User: The target is a YopX protein domain-containing protein, possibly just one domain of it, and the binder is a nanobody.

Target: MAHGIIVYDDRGNKILDSGKRLGRFVGWHDINPAPVGQFKYSWDHRNLLPMGEIFVWVNPSFWFNHNGWCDCRVENGVIIFEGNLRRNDEQRARETYMRILYGVKS

Starting design: QVQLQESGGGLVQPGGSLRLSCAASGSPLSDYNNGWYRQPPGKQREWVATIDKDGDIDYADSVKGRFAISRDNAKNTVYLQMNDLKPEDTAVYYCNARRGFRRSWGQGTQVTVSS

The two are predicted to dock like this:
Amino acid sequence: MAHGIIVYDDRGNKILDSGKRLGRFVGWHDINPAPVGQFKYSWDHRNLLPMGEIFVWVNPSFWFNHNGWCDCRVENGVIIFEGNLRRNDEQRARETYMRILYGVKS
Amino acid sequence: QVQLQESGGGLVQPGGSLRLSCAASGSPLSDYNNGWYRQPPGKQREWVATIDKDGDIDYADSVKGRFAISRDNAKNTVYLQMNDLKPEDTAVYYCNARRGFRRSWGQGTQVTVSS
């Protein structure tokens, strides 16, 4: 099975990575349902640092159902996902999950 | 964090015009891709227009030719000029700012188009 990086634009359209750098999918972290209120998650993946640059991608499913702010980034091998979200549409928001995909680029 | 506040919504008759404003604080909007979205009654929020950090603009087909997005970096504000308004344009309008996976939304402003 080919492993790739799935990238979404700010309108929710899927944009596949053109392959400018080879990336290996490693895994994902799910938060279901998407968080509400102030939050900060971290996942230690420092064991991947010798293999290359850690990358993350976040599914956009919460994009249309929440207000507030959030960010997902990598700092020194640790994936950080934080924000302060409010539900914009209660029913659809309760069905919304977050998936943070991650991998390594060489 | 960039914080966003929409204003300029209201009640307007079909064929009328409104100009929405999205004032930002905390960071320059010029560092972000900016967009307008709307949520019609009982529907999911949908995309309306985008102005990226380089100034490139795009519109949803349903508003092309009637709406115009612009940005004033000196005032740290994004605008949506809405002309020839129709009942189907009735919605809460939201602006957002995006850089990488960082996303911020305003609280919304109501636009109602009815006779």
């Amino acid at each position: 099975m080919a492993h790739g990086i799935i990238v979404y634009d700010d309108r929710g359209n899927k944009i596949l990575d053109s392959g400018k750098r080879l990336g290996r999918f490693v895994g994902w972290h799910d938060i279901n349902p998407a968080p509400v209120g102030q939050f900060k998650y971290s996942w230690d993946h420092r064991n991947l640092l010798p293999m290359g640059e850690i990358f993350v991608w976040v599914n956009p499913s919460f994009w249309f159902n929440h207000n507030g702010w959030c960010d997902c980034r990598v700092e020194n091998g640790v994936i950080i996902f934080e924000g302060n979200l409010r539900r914009n549409d209660e029913q659809r928001a309760r069905e919304t999950y977050m998936r943070i995909l991650y991998g390594v680029k060489s | 964090q960039v914080q966003l506040q929409e204003s300029g919504g209201g009640l307007v008759q079909p064929g009328g015009s409104l100009r929405l404003s999205c004032a930002a604080s905390g960071s320059p909007l010029s560092d972000y891709n900016n967009g307008w979205y709307r949520q019609p009654p009982g529907k999911q929020r949908e995309w309306v227009a985008t102005i990226d950090k380089d100034g490139d603009i795009d519109y949803a087909d349903s508003v092309k030719g009637r709406f115009a997005i612009s940005r004033d970096n000196a005032k740290n504000t994004v605008y949506l000029q809405m002309n020839d308004l129709k009942p189907e344009d009735t919605a809460v309008y939201y602006c957002n700012a995006r850089r990488g996976f960082r996303r911020s939304w305003g609280q919304g402003t109501q636009v109602t188009v009815s006779s």

How does the starting design sit?

Advisor: All structures and outcomes here are computed, not measured. With each chain numbered sequentially, the binder's CDR3 runs along a target strand, making backbone hydrogen bonds to C70 and D71, while the binder's F101 rests against the target's V56, W57, V58 and C72. The binder's Y37, N96, R98, R103 and W105 gather around the target's helical W63. Framework residues Q39, Q44, R45 and Y94 add hydrogen bonds nearby. This design is our initial baseline.

User: What happens with the binder edits N33->I and R103->Q?

Advisor: The design comes out far behind in the prediction. N33, in CDR1, only grazes the target's D10, whereas R103 lies against W63 and pairs its backbone with C70. The edited binder has no reliable pose, and neither edit can be blamed alone.

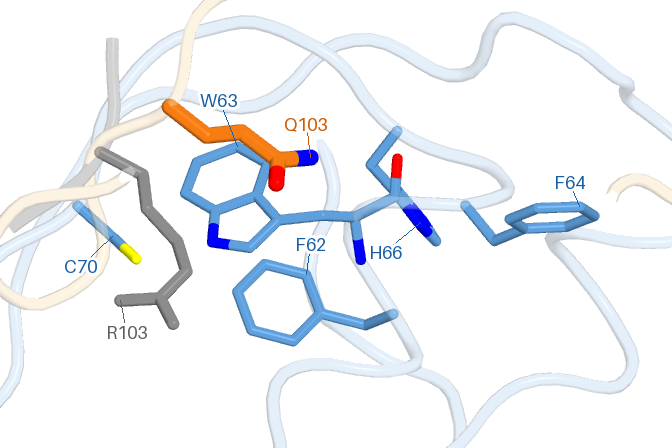
R103->Q near the target's F62, W63 and C70, with the old side chain gray, the new one orange and target residues blue. Throughout, dashed lines are the polar contacts of just the one model drawn; only those that persist from model to model count as bonds in the text.

User: And F101->W?

Advisor: It comes out behind. The baseline's phenylalanine fits against the target's largely nonpolar V56–V58 and C72 patch. With the larger indole, the binder is not placed with confidence, so no new contacts explain the loss.

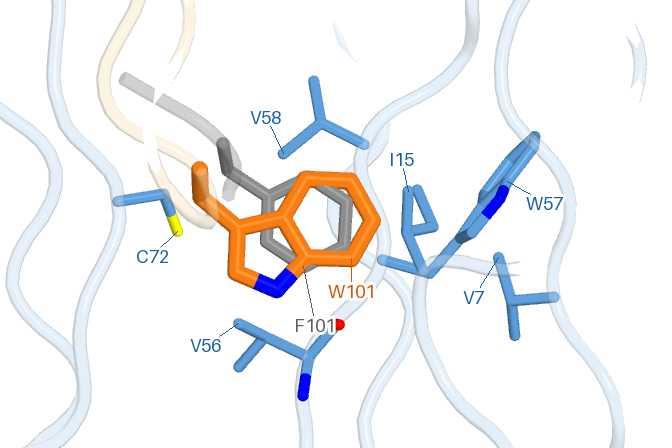
F101->W beside the target's I15, V56, W57, V58 and C72.

User: How about F101->R with R103->F?

Advisor: The prediction puts it level with the baseline, which stays. R101 covers the same patch, presumably with its long carbon stem, and adds hydrogen bonds to the target's C72 backbone. F103 keeps the old contacts and also reaches the target's F62 and L85. The binder's W105 gains a hydrogen bond and R102 loses one, so gains and losses may cancel.

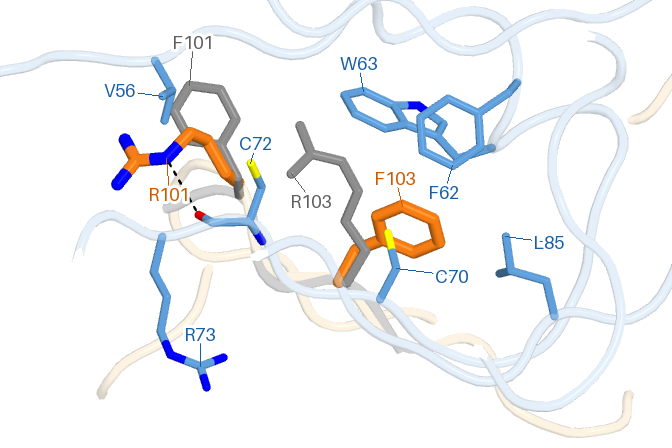
F101->R and R103->F among the target's V56, F62, W63, C72 and L85.

User: What about R102->A with R103->Y?

Advisor: Neither ahead nor behind, so the baseline stands. A102 still touches the target's D71 but gives up arginine's salt bridge and backbone hydrogen bond, along with a potentially repulsive approach to the target's R73. Y103 preserves the contacts with W63 and C70. In this combination, the salt bridge appears dispensable.

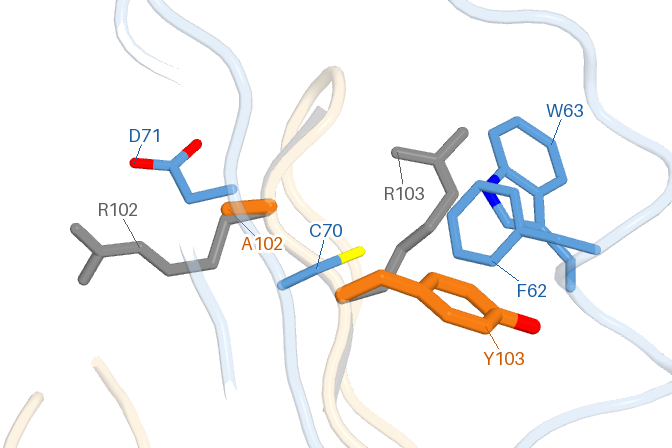
R102->A and R103->Y with the target's F62, W63, C70 and D71.

User: Suppose the edits are F101->K and S104->D?

Advisor: That design falls far behind, with no dependable pose. Lysine replaces the ring on the target's V56–V58 patch, and aspartate puts a charge where serine just brushes the target's G68 and W69. This pair cannot separate their effects.

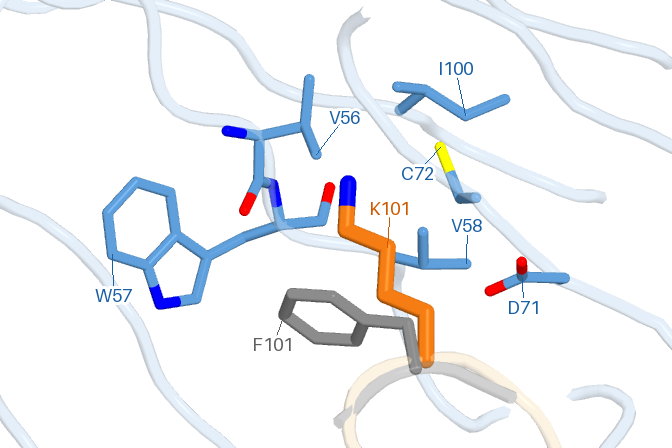
F101->K, overlaid on the earlier design's pose, near the target's V56, W57, V58 and C72.

User: And R102->Q together with R103->Q?

Advisor: Far behind is where the prediction puts it, and its placement is uncertain. The edits remove both the charge that pairs with the target's D71 and the arginine lying on W63. Polar amides may be poor substitutes, though their individual costs are unresolved.

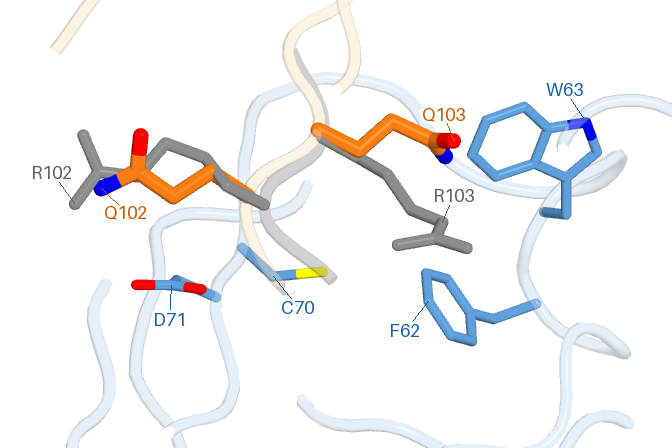
R102->Q and R103->Q, overlaid on the earlier design's pose, beside the target's W63, C70 and D71.

User: What does F101->K do alongside R103->Y?

Advisor: It comes out behind, without a trustworthy pose. Y103 maintains contact with the target's W63 and C70 in an earlier, level design, so suspicion falls on lysine replacing the ring at the V56–V58 patch.

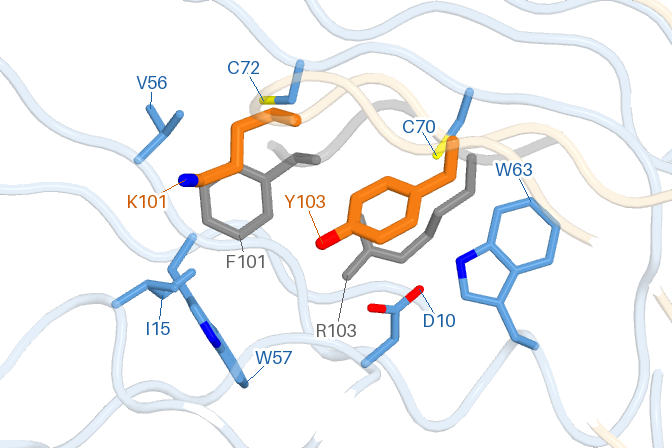
F101->K and R103->Y near the target's V56, W57, W63 and C72.

User: How does F101->L with R103->N fare?

Advisor: The pair lands far behind, and the model finds no convincing pose. Leucine is still nonpolar but smaller than phenylalanine, while the short, polar asparagine may cover the target's W63 poorly. Either edit could be responsible.

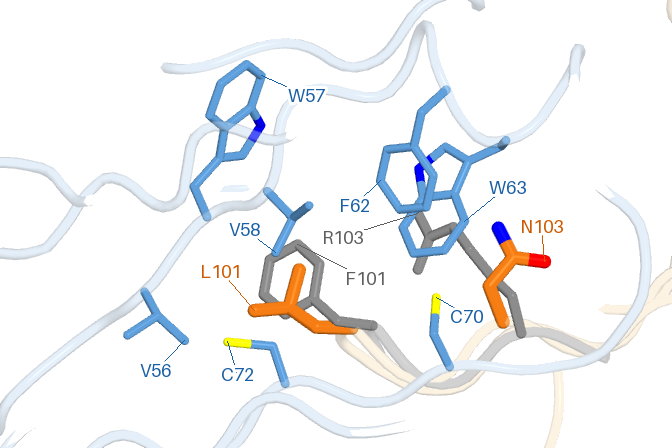
F101->L and R103->N with the target's V56–V58, F62 and W63.

User: What about N96->D and R98->D?

Advisor: This design comes out far behind too, with no settled pose. Both original CDR3 residues lie against the target's W63. Two carboxylates plausibly suit that aromatic surface badly, since burying them costs favorable contact with water.

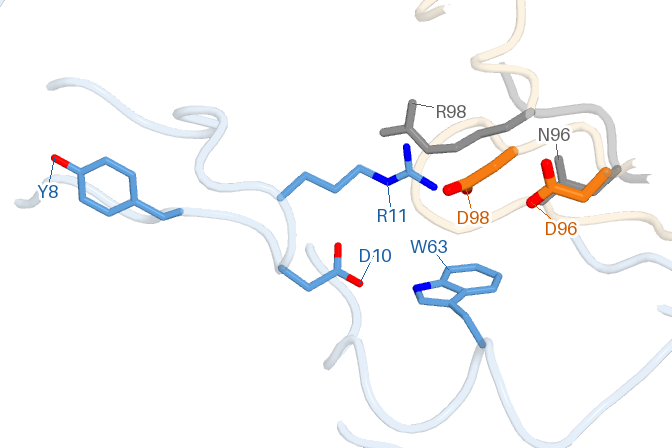
N96->D and R98->D near the target's D10, R11 and W63.

User: And S104->Y?

Advisor: It draws level in the prediction and is not carried forward. Tyrosine sits against the target's W69, which serine scarcely reaches, while the binder's R102 loses its backbone hydrogen bond to D71. The extra aromatic contact brings no net gain.

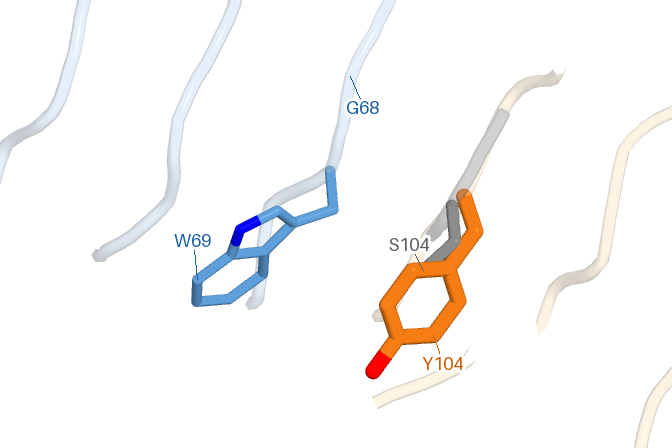
S104->Y beside the target's G68 and W69.

User: What does F101->K do by itself?

Advisor: It drops far behind, and no reliable pose emerges. Lysine alone is therefore enough to cause a large loss at the target's V56–V58 patch. Charge may not be the whole reason, because arginine is accommodated there alongside F103; its flat tip might lie better against the surface.

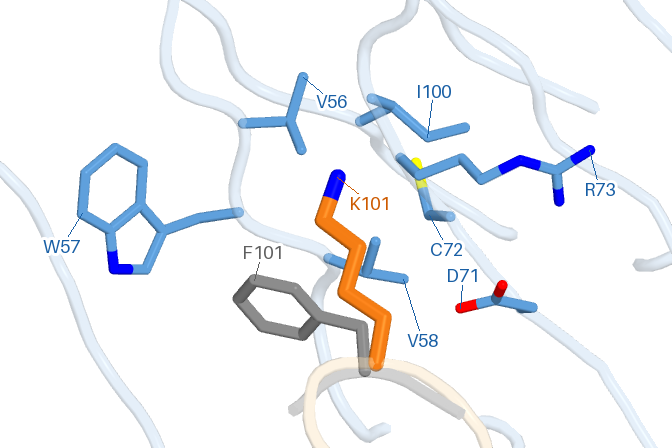
F101->K, overlaid on the earlier design's pose, with the target's V56–V58, C72 and R73.

User: How about F101->M with R103->I?

Advisor: This design comes out far ahead and becomes the baseline. M101 contacts the target's W57, V58 and C72, though no longer V56. I103 keeps W63 and the backbone bond to C70, and adds F62. The binder's R102 loses its backbone bond to D71. A branched hydrocarbon plausibly suits the two aromatic rings, but F103 reaches them too without putting its design ahead, and the credit belongs to both edits together.

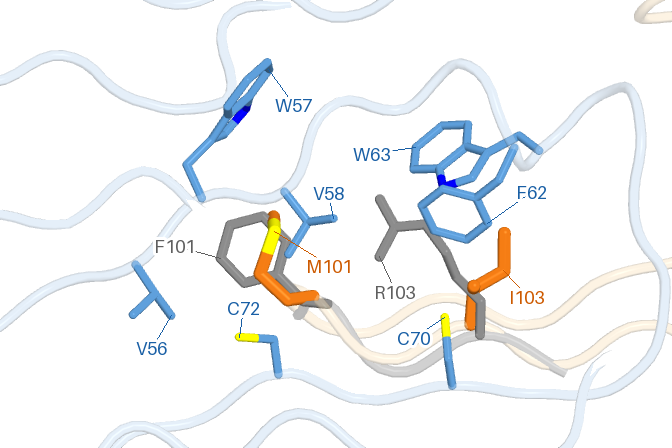
F101->M and R103->I among the target's V56–V58, F62, W63 and C72.

User: From that baseline, what does R98->G do?

Advisor: The prediction places it far behind. Arginine rests on the target's W63, whereas glycine holds no stable contact, and the binder's Y94 also loses its hydrogen bond to N88. Together with the aspartate design, this suggests that W63 benefits from a long side chain here.

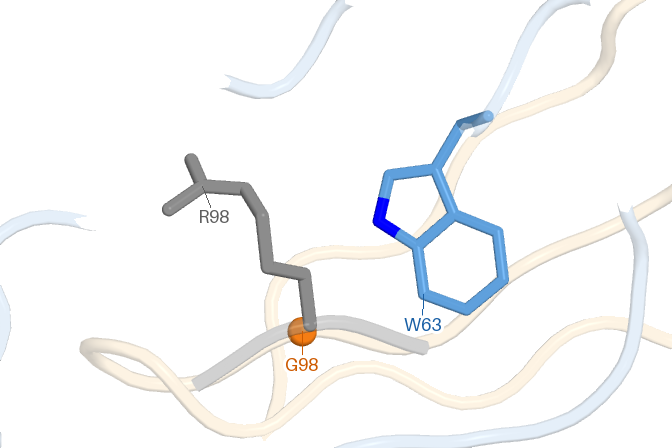
R98->G beside the target's W63.

User: And R102->Q on its own?

Advisor: It comes out far behind, with no confident placement. Glutamine cannot make arginine's salt bridge to the target's D71, which may matter on this baseline. Yet the earlier design with A102 and Y103 stays level without it, so the lost charge is an incomplete explanation.

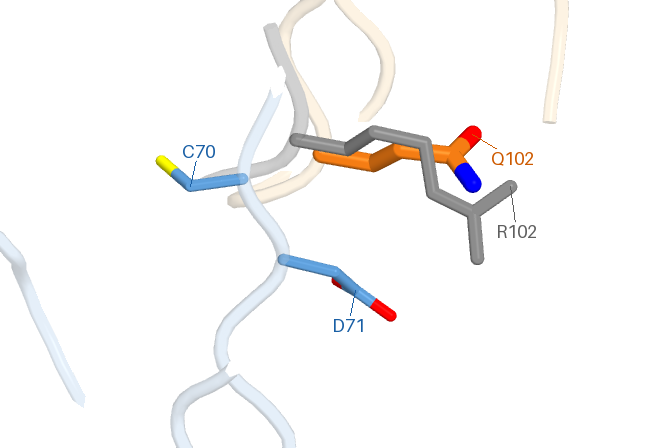
R102->Q next to the target's C70 and D71.

User: What about M101->W?

Advisor: Tryptophan comes out ahead, giving a new baseline. It retains methionine's contacts, adds the target's I15 and V56, and hydrogen-bonds to the V56 backbone. The binder's R102 regains its backbone bond to D71, and T50 gains a hydrogen bond to the target's R11. The same tryptophan falls behind in the starting design, which differs only in having R103, so its benefit appears to depend on position 103.

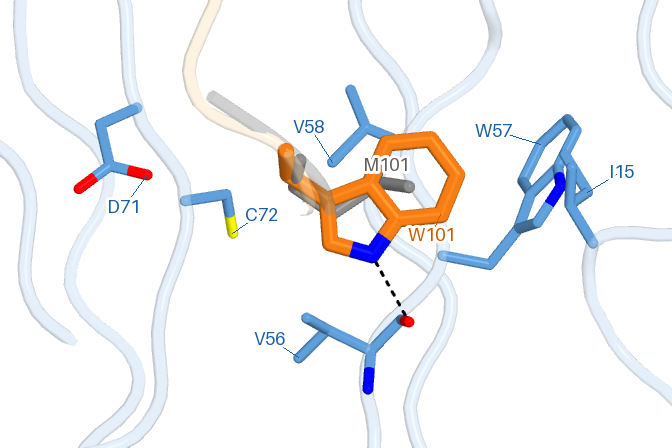
M101->W among the target's I15, V56–V58 and C72.

User: What happens with T50->I?

Advisor: That edit leaves the design far behind, its pose uncertain. T50, in CDR2, hydrogen-bonds to the target's R11. Isoleucine is bulkier and lacks the hydroxyl, so it probably makes a poor neighbor for that charged side chain.

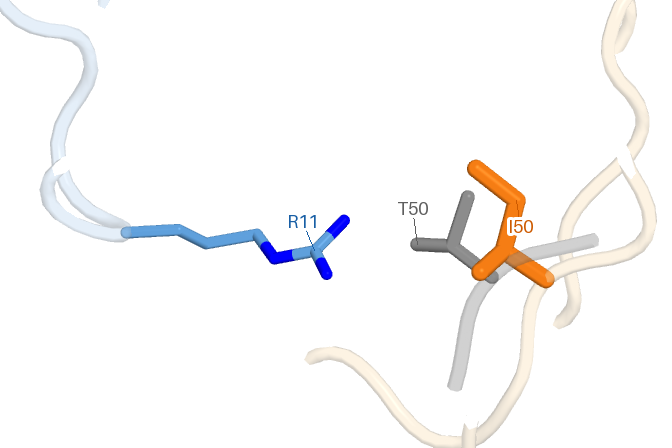
T50->I beside the target's R11.

User: Which design is best overall, and what does this target want?

Advisor: The best carries F101->W and R103->I relative to the start. It comes out far ahead of that design, with a confidently predicted interface.

Final design: QVQLQESGGGLVQPGGSLRLSCAASGSPLSDYNNGWYRQPPGKQREWVATIDKDGDIDYADSVKGRFAISRDNAKNTVYLQMNDLKPEDTAVYYCNARRGWRISWGQGTQVTVSS

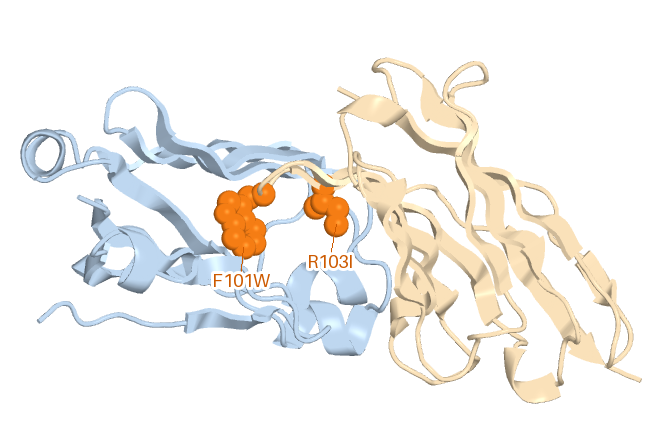
The whole final complex, with the target pale blue, the binder pale orange and side chains that differ from the start as orange spheres.

The predictions favor a CDR3 that pairs its backbone with the target's C70 and D71 and covers two largely nonpolar patches. At binder position 103, they favor isoleucine against F62 and W63. With that in place, position 101 does best with tryptophan, spanning I15, V56–V58 and C72 and hydrogen-bonding to the backbone.

They also favor keeping the binder's R98 on W63, R102 opposite D71 and T50's hydroxyl near R11. The binder's Q39, Q44, R45, Y94 and W105 contact the target in both the starting and final designs, but no edit tests them.

The edits to avoid are lysine at 101, glutamine at 102, glycine at 98 and isoleucine at 50. Aspartates at 96 and 98 and amides at 103 also look unfavorable, though they appear only in combinations. Above all, the predictions favor choosing positions 101 and 103 together.